The starting design is a 79-residue minibinder modelled against an isochorismatase family protein from Fusobacterium nucleatum subsp. polymorphum.

Target sequence: MQHFSRDEKGLLFKEEDREFQNGFEPLRNEIVFQKNVNSAFIGTGLEKYLKDNSIDTLFIVGVSLPHCVSTTVRMASNLGFDITLIEDATISFEITDYFTGEKLSPEDVHRYNISALNEEFCKVINTEAFLNNY

Starting design: KKIALIPIYDDDFDDDDDDDDDGDGVIIAFDDLEDLKKNLLKALKLILRMLKKYKFDKKNKAYLQKALNKLLKSNPDFQ

Predicted starting complex, target first:
């Protein structure tokens, strides 16, 4: 993660973001946890932190949707948190179809994994819905 | 009642094998509702930087860029 800093050439990380290049260090109100497995709750202290601060409502974003994001959403649901997944702030990658050997598109991977999570483990929204309500 | 935004990063996405940390994923928790939009902006920027480090198809980058552009358009005070 800390090796994000160097070769950023995206639209937002050029001139408009020159003041943001060093913005990747944690701010004082940001708590960083490191994980070694797909769930963000295993071995990290995240659950204790959330409960010690009386946080019961989580917005989850990140990479990759079918793996770390899905695992963490499912576990947070089982732990009793109220979860909203912001689907267009998550990424799904192309994977190989186990049965055919062909590539499954990122869009298909995303669609099916989002649909499997929605309503069962979390509420699913997109960025536009988030901005309209917050 | 208290809200956090939790950006999650898969260690399979970062292929560094430094003997230093092995801390493959980084989770940043934010507990300030007023800053929730700023935290989303930061998370989107971080994900975009990770995607540039690795070869990925143009759809994934465009999808995230669209979300980021919506956030910036709706919140012009953000930088």
């Amino acid at each position: 993660m800390q090796h994000f800093s160097r070769d950023e050439k995206g639209l937002l990380f050029k001139e408009e973001d020159r003041e943001f290049q060093n913005g990747f260090e944690p701010l004082r109100n940001e708590i960083v946890f490191q994980k070694n497995v797909n769930s963000a709750f295993i071995g990290t202290g995240l659950e204790k932190y959330l409960k010690d601060n009386s946080i019961d409502t989580l917005f989850i974003v990140g990479v990759s949707l079918p793996h770390c994001v899905s695992t963490t959403v499912r576990m947070a649901s089982n732990l009793g948190f109220d979860i909203t997944l912001i689907e267009d702030a998550t990424i799904s990658f192309e994977i190989t179809d186990y049965f055919t050997g062909e590539k499954l598109s990122p869009e298909d991977v995303h669609r099916y994994n989002i649909s499997a999570l929605n309503e069962e483990f979390c509420k699913v929204i997109n960025t536009e819905a988030f901005l309209n309500n917050y | 009642k208290k809200i956090a935004l939790i950006p999650i990063y898969d260690d399979d996405f970062d292929d560094d094998d430094d003997d230093d940390d092995d801390g493959d994923g980084v989770i940043i928790a934010f507990d300030d509702l007023e800053d929730l939009k700023k935290n989303l902006l930061k998370a989107l920027k971080l994900i975009l930087r990770m995607l540039k480090k690795y070869k990925f198809d143009k759809k994934n980058k465009a999808y995230l860029q669209k979300a980021l552009n919506k956030l910036l358009k709706s919140n012009p005070d953000f930088q």

The binder's first strand forms backbone hydrogen bonds along the target from Asp56 to Val63, and its second strand pairs with target Ile31 to Lys35. Two binder helices cover a largely nonpolar surface that includes target Ala89, Ile91, Phe130 and Leu131. All structures and effects here are computed rather than measured, with each effect inferred by comparing modelled interfaces.

Round 1 tries I6L, and predicted affinity is essentially unchanged. In the binder's first strand, leucine keeps the backbone hydrogen bonds to target Phe59 and Val61 and still touches target Leu58, while trading target Leu50 for Leu46 and Ile60. Either isomer seems to suit this greasy spot, and Ile6 stays.

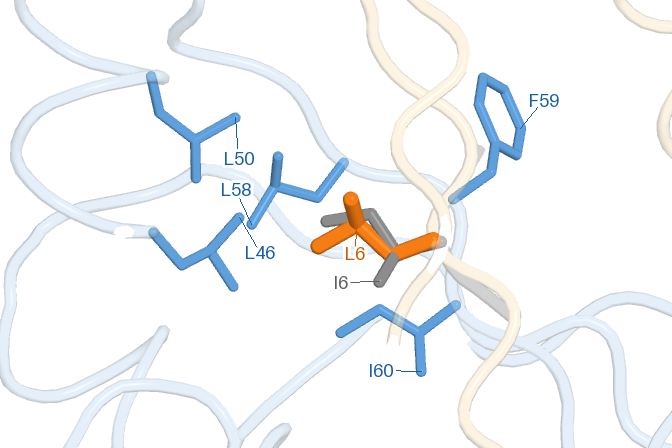
I6L near target Leu46, Leu50, Leu58 and Ile60, with the old side chain gray, the new one orange and target residues blue. Dashes in these pictures mark polar contacts in a single prediction; the discussion ignores those that don't recur across predictions.

Round 2 combines L5H and I27M, giving a poorer predicted binder. His5 keeps leucine's contact with target Phe59 and adds Val61. In the second strand, Ile27 pairs with the backbone of target Phe33 and rests against Phe33, Lys35 and Ala40, whereas Met27 only grazes target Glu30 and Ile31. The lost pairing may be the cost, though burying a polar histidine could also contribute. Both substitutions are dropped.

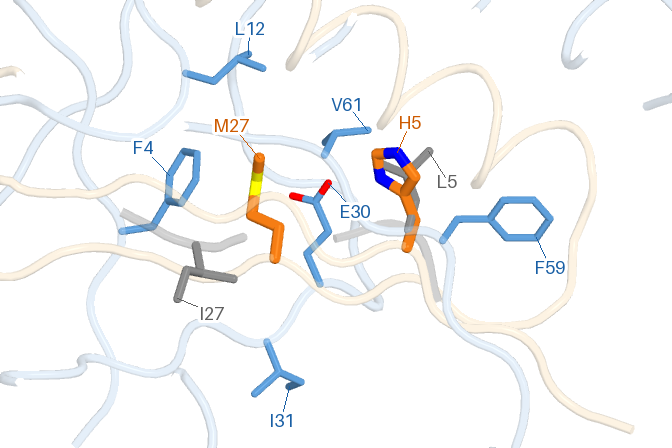
An overlay of L5H and I27M near target Glu30, Ile31, Phe59 and Val61.

In round 3, K45L leaves computed binding about level. Lys45, in the binder's first helix, only brushes target Phe24, and leucine finds no lasting partner. A greasier side chain probably has little to offer here, and it is not kept.

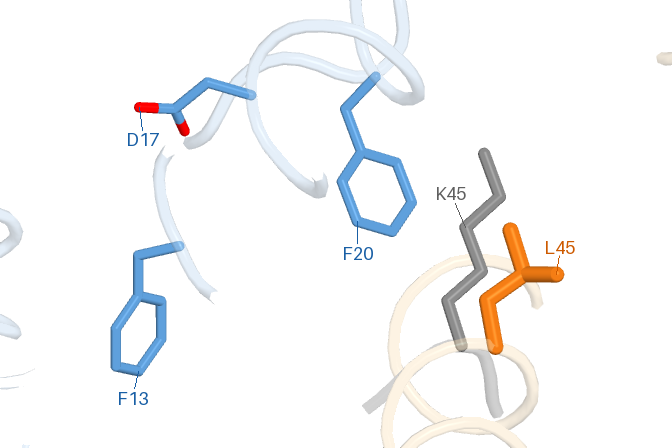
K45L with target Phe13, Asp17 and Phe20.

L33M and Q79T come together in round 4, with no clear predicted gain or loss. Met33 turns a glancing loop contact with target Tyr134 into a firmer one, while the binder's last residue stays free of the target as either glutamine or threonine. The binder settles a little differently, making some contacts and breaking others, and neither substitution is retained.

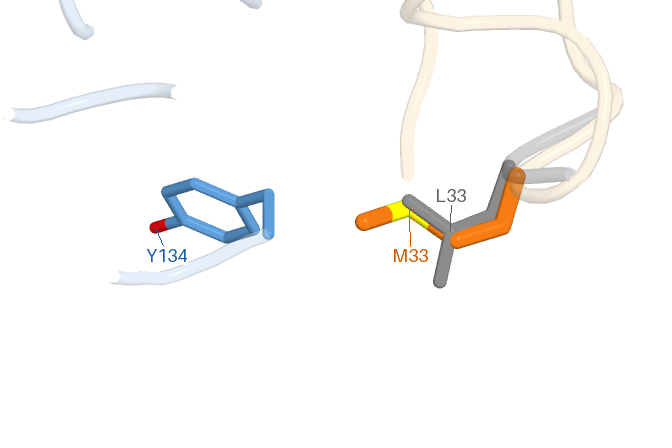
L33M beside target Tyr134.

Round 5 makes M50L, and the design is predicted to bind about as tightly as before. Leucine in the first helix reaches target Leu12, where methionine has no consistent contact, but binder Tyr9 loses a backbone hydrogen bond to target Lys35. The starting design remains the best design so far.

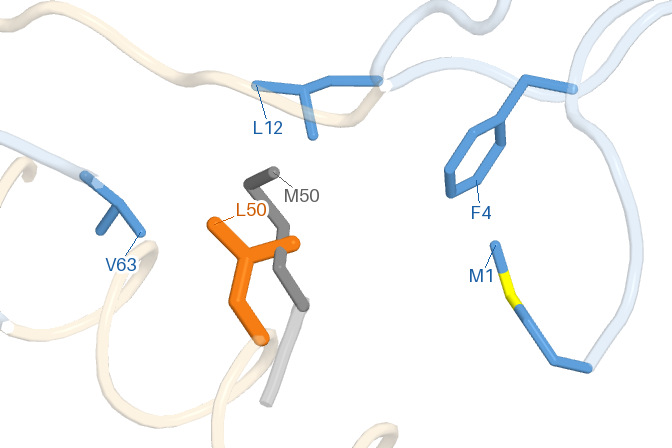
M50L with target Met1, Phe4, Leu12 and Val63.

With I47M in round 6, predicted affinity rises. Ile47, in the first helix, lies against target Gly62 and Val63; methionine keeps both and extends to target Ala89 and Ile91. Its longer, unbranched side chain plausibly fills this nonpolar space more completely. This becomes the best design so far.

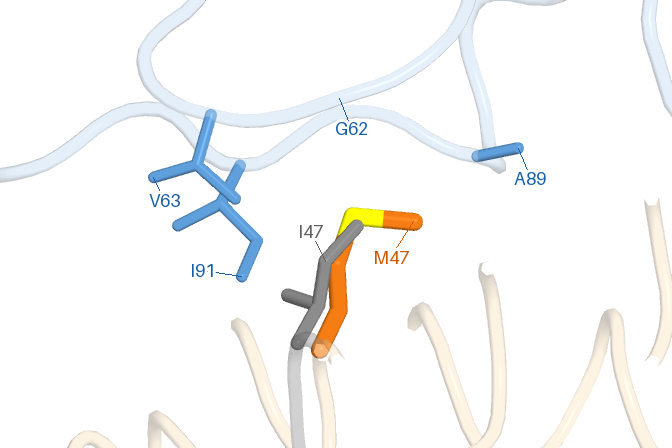
I47M among target Gly62, Val63, Ala89 and Ile91.

Round 7 tests N60Y, which makes little difference to computed binding. Asn60, in the binder's second helix, touches target Ile91 and hydrogen-bonds to the backbone of target Ser92. Tyrosine keeps Ile91, adds target Phe93 and Pro106, and bonds to the backbone of target Glu94 instead. The contacts do not explain why this broader coverage brings no benefit, and Asn60 stays.

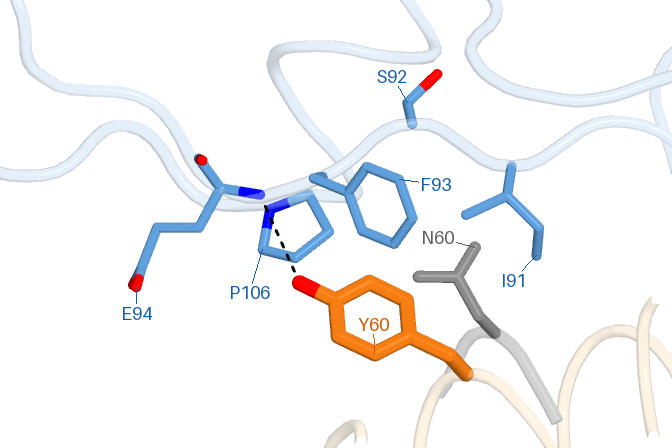
N60Y with target Ile91, Ser92, Phe93, Glu94 and Pro106.

R49Y and N75I, in round 8, leave predicted affinity roughly where it was. Binder Arg49 only skims target Leu11, while its tyrosine replacement hydrogen-bonds to target Asp17 and meets Phe20. Ile75 sits against target Thr127 and Leu131, where asparagine just brushes Leu131. These additions may be offset elsewhere, since binder Met47 loses target Ile91 and binder Asn60 and Tyr63 lose hydrogen bonds. The pair is set aside.

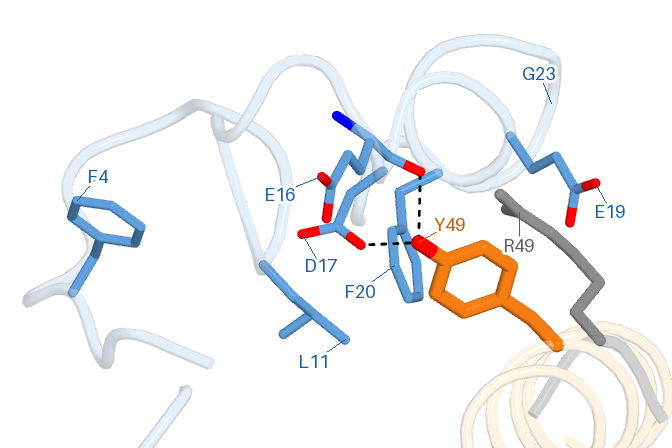
R49Y near target Leu11, Asp17 and Phe20.

Round 9 introduces L40Y, and computed binding holds steady. Leu40, in the first helix, touches target Phe130. Tyrosine also reaches target Ile86, Ala89 and Thr127, hydrogen-bonding to the threonine. There appears to be room for a ring, but its hydroxyl may only recover the cost of leaving water. Leucine is retained.

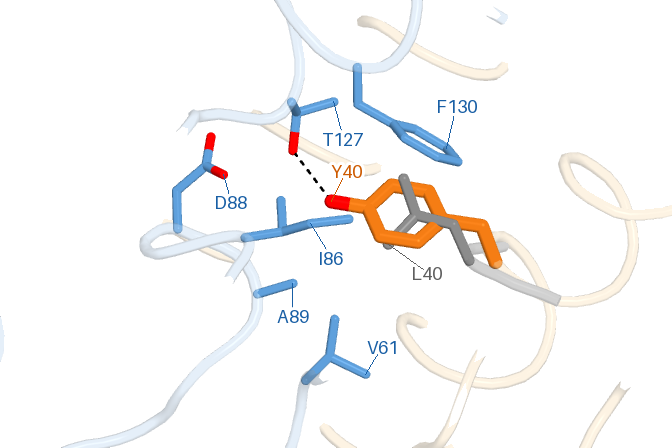
L40Y among target Ile86, Ala89, Thr127 and Phe130.

Round 10 pairs I3M with S74Q for a predicted gain. In the first strand, Met3 keeps isoleucine's contacts with target Thr57 and Phe59 and adds Tyr134, a ring well suited to methionine's flexible, sulfur-containing chain. At the end of the second helix, Gln74 touches target Leu131 just as serine does. Binder Lys2 also gains a hydrogen bond to the backbone of target Asn53. Neither substitution is tested alone, so they share the credit, and both join Met47 in the best design so far.

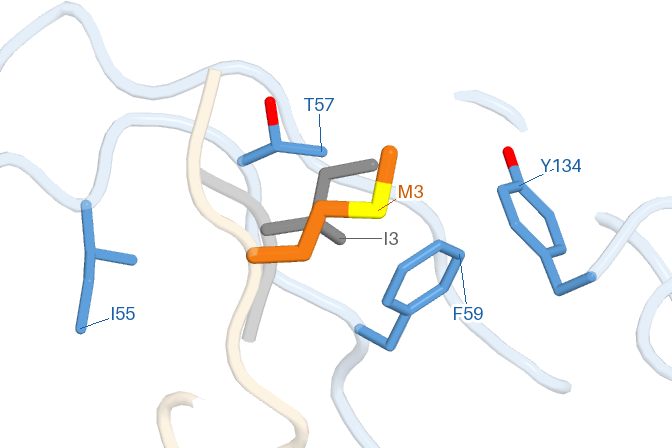
I3M with target Ile55, Thr57, Phe59 and Tyr134.

In round 11, D19E has no appreciable effect on predicted affinity. Neither acid makes lasting contact with the target from this binder loop, so lengthening the side chain at the same charge probably matters little. Asp19 stays.

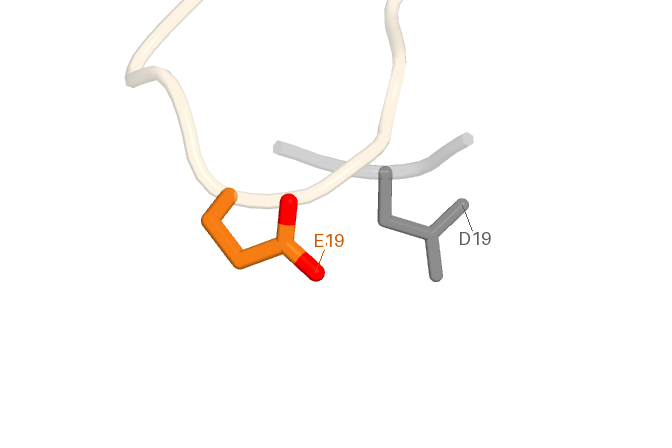
An overlay of D19E, with no target residue close enough to be drawn.

I6K, in round 12, brings a large predicted loss. Binder Ile6 touches target Leu58 and pairs with the backbone of target Phe59 and Val61. The lysine variant cannot be placed reliably, so its contacts are unknown. Since leucine is tolerated here, the likely problem is a charge pushed into a nonpolar site in the middle of the strand pairing. It is discarded.

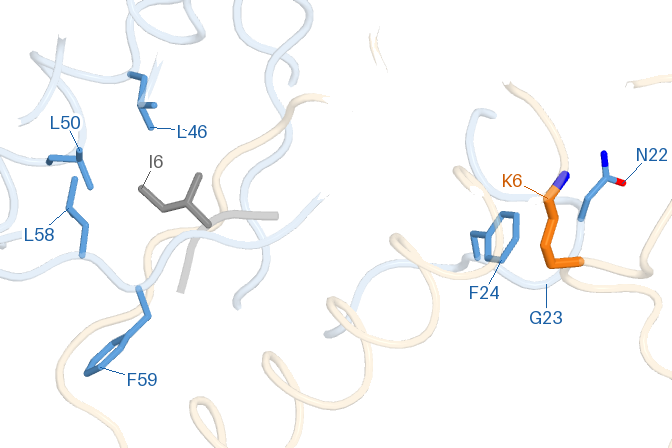
I6K overlaid on the earlier design's pose, near target Leu46, Leu50, Leu58 and Phe59.

Round 13 joins K37I with A67K, and computed binding goes down sharply. Ile37, in the first helix, touches target Leu131 as lysine does. In the second helix, Ala67 fits against target Asp88 and Thr127; Lys67 stays on Asp88 and bonds to its backbone, but leaves Thr127. Binder Tyr63, Leu64 and Gln74 lose contacts too, suggesting that the long lysine disturbs how this helix sits. The effect of K37I cannot be separated out, and neither is kept.

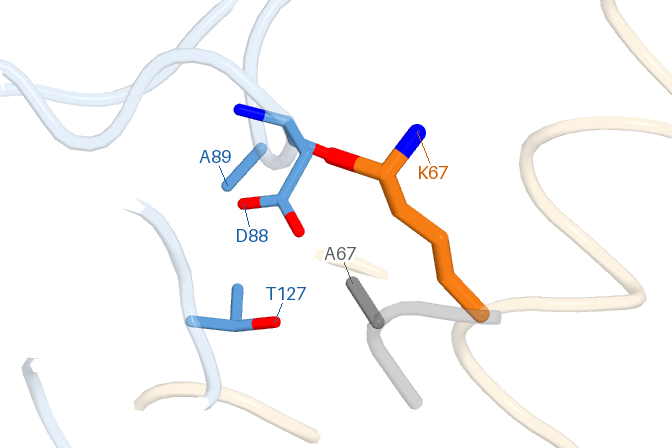
A67K with target Asp88, Ala89 and Thr127.

The L71A design of round 14 is predicted to bind more weakly. Leu71, in the second helix, rests on target Leu131, while alanine scarcely reaches Leu131 or Thr127. Shortening the side chain probably uncovers hydrophobic surface, and leucine stays.

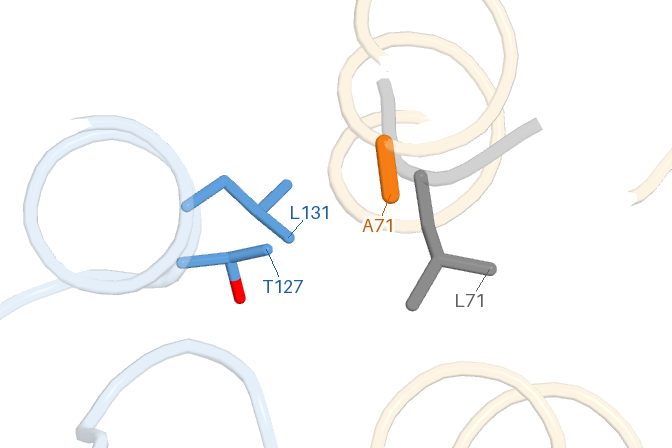
L71A beside target Thr127 and Leu131.

Predicted affinity falls with L64N in round 15. Leu64, also in the second helix, covers target Ala89 and Ile91. Asparagine keeps only Ile91, and binder Ala67 loses target Thr127. A polar amide with no hydrogen bond to the target seems a poor match for this patch, so it is dropped.

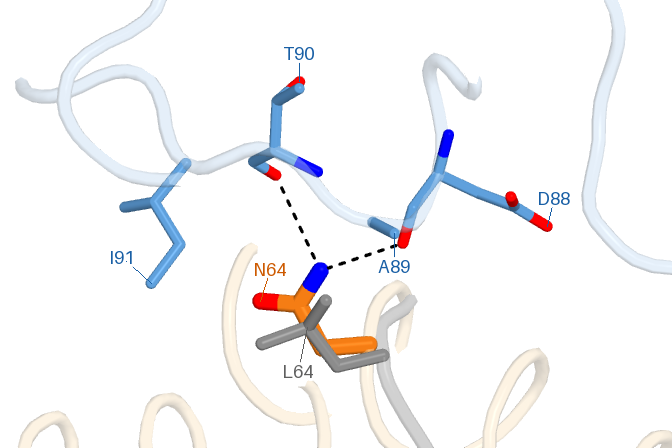
L64N with target Asp88, Ala89, Thr90 and Ile91.

Round 16 makes Y63M, which is a better predicted binder. Tyr63, in the second helix, hydrogen-bonds to target Glu87 and lies against target Asp88 and His110. Methionine gives up the bond but keeps the other contacts, while binder Leu51 gains target Phe93 and binder Lys59 gains target Pro106. The slimmer side chain may let the helices settle more comfortably, and it is carried forward.

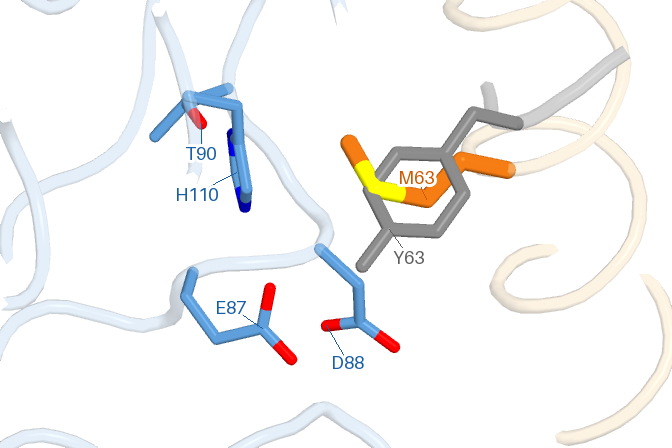
Y63M with target Glu87, Asp88, Thr90 and His110.

The best design overall carries I3M, I47M, Y63M and S74Q. It is predicted to bind far more tightly than the start, with a confidently modelled interface.

Final design: KKMALIPIYDDDFDDDDDDDDDGDGVIIAFDDLEDLKKNLLKALKLMLRMLKKYKFDKKNKAMLQKALNKLLKQNPDFQ

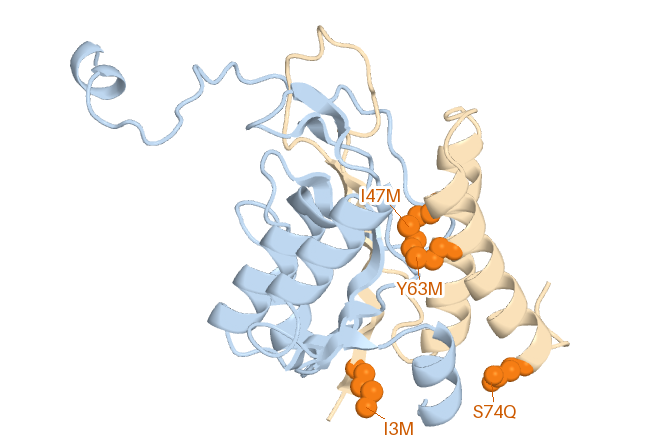
The final complex, with the target pale blue, the binder pale orange and side chains that differ from the start as orange spheres.

For this target, the predictions favor a binder strand, residues 2 to 10, paired along target Asp56 to Val63, with isoleucine or leucine at binder position 6. They favor methionine at binder 47, reaching target Ala89 and Ile91, and at binder 63, against target Asp88 and His110. Leucine suits binder 64 over target Ala89 and Ile91, and binder 71 over target Leu131. Met3 and Gln74 are supported only as a pair.

The predictions argue against lysine at binder 6, a polar amide at 64, trimming 71 to alanine, and the combinations L5H with I27M and K37I with A67K. Tyrosine at binder 40 or 60 adds contacts without a predicted gain, so a close nonpolar fit beneath the strand and helices appears to count for more than extra reach or hydrogen bonds alone.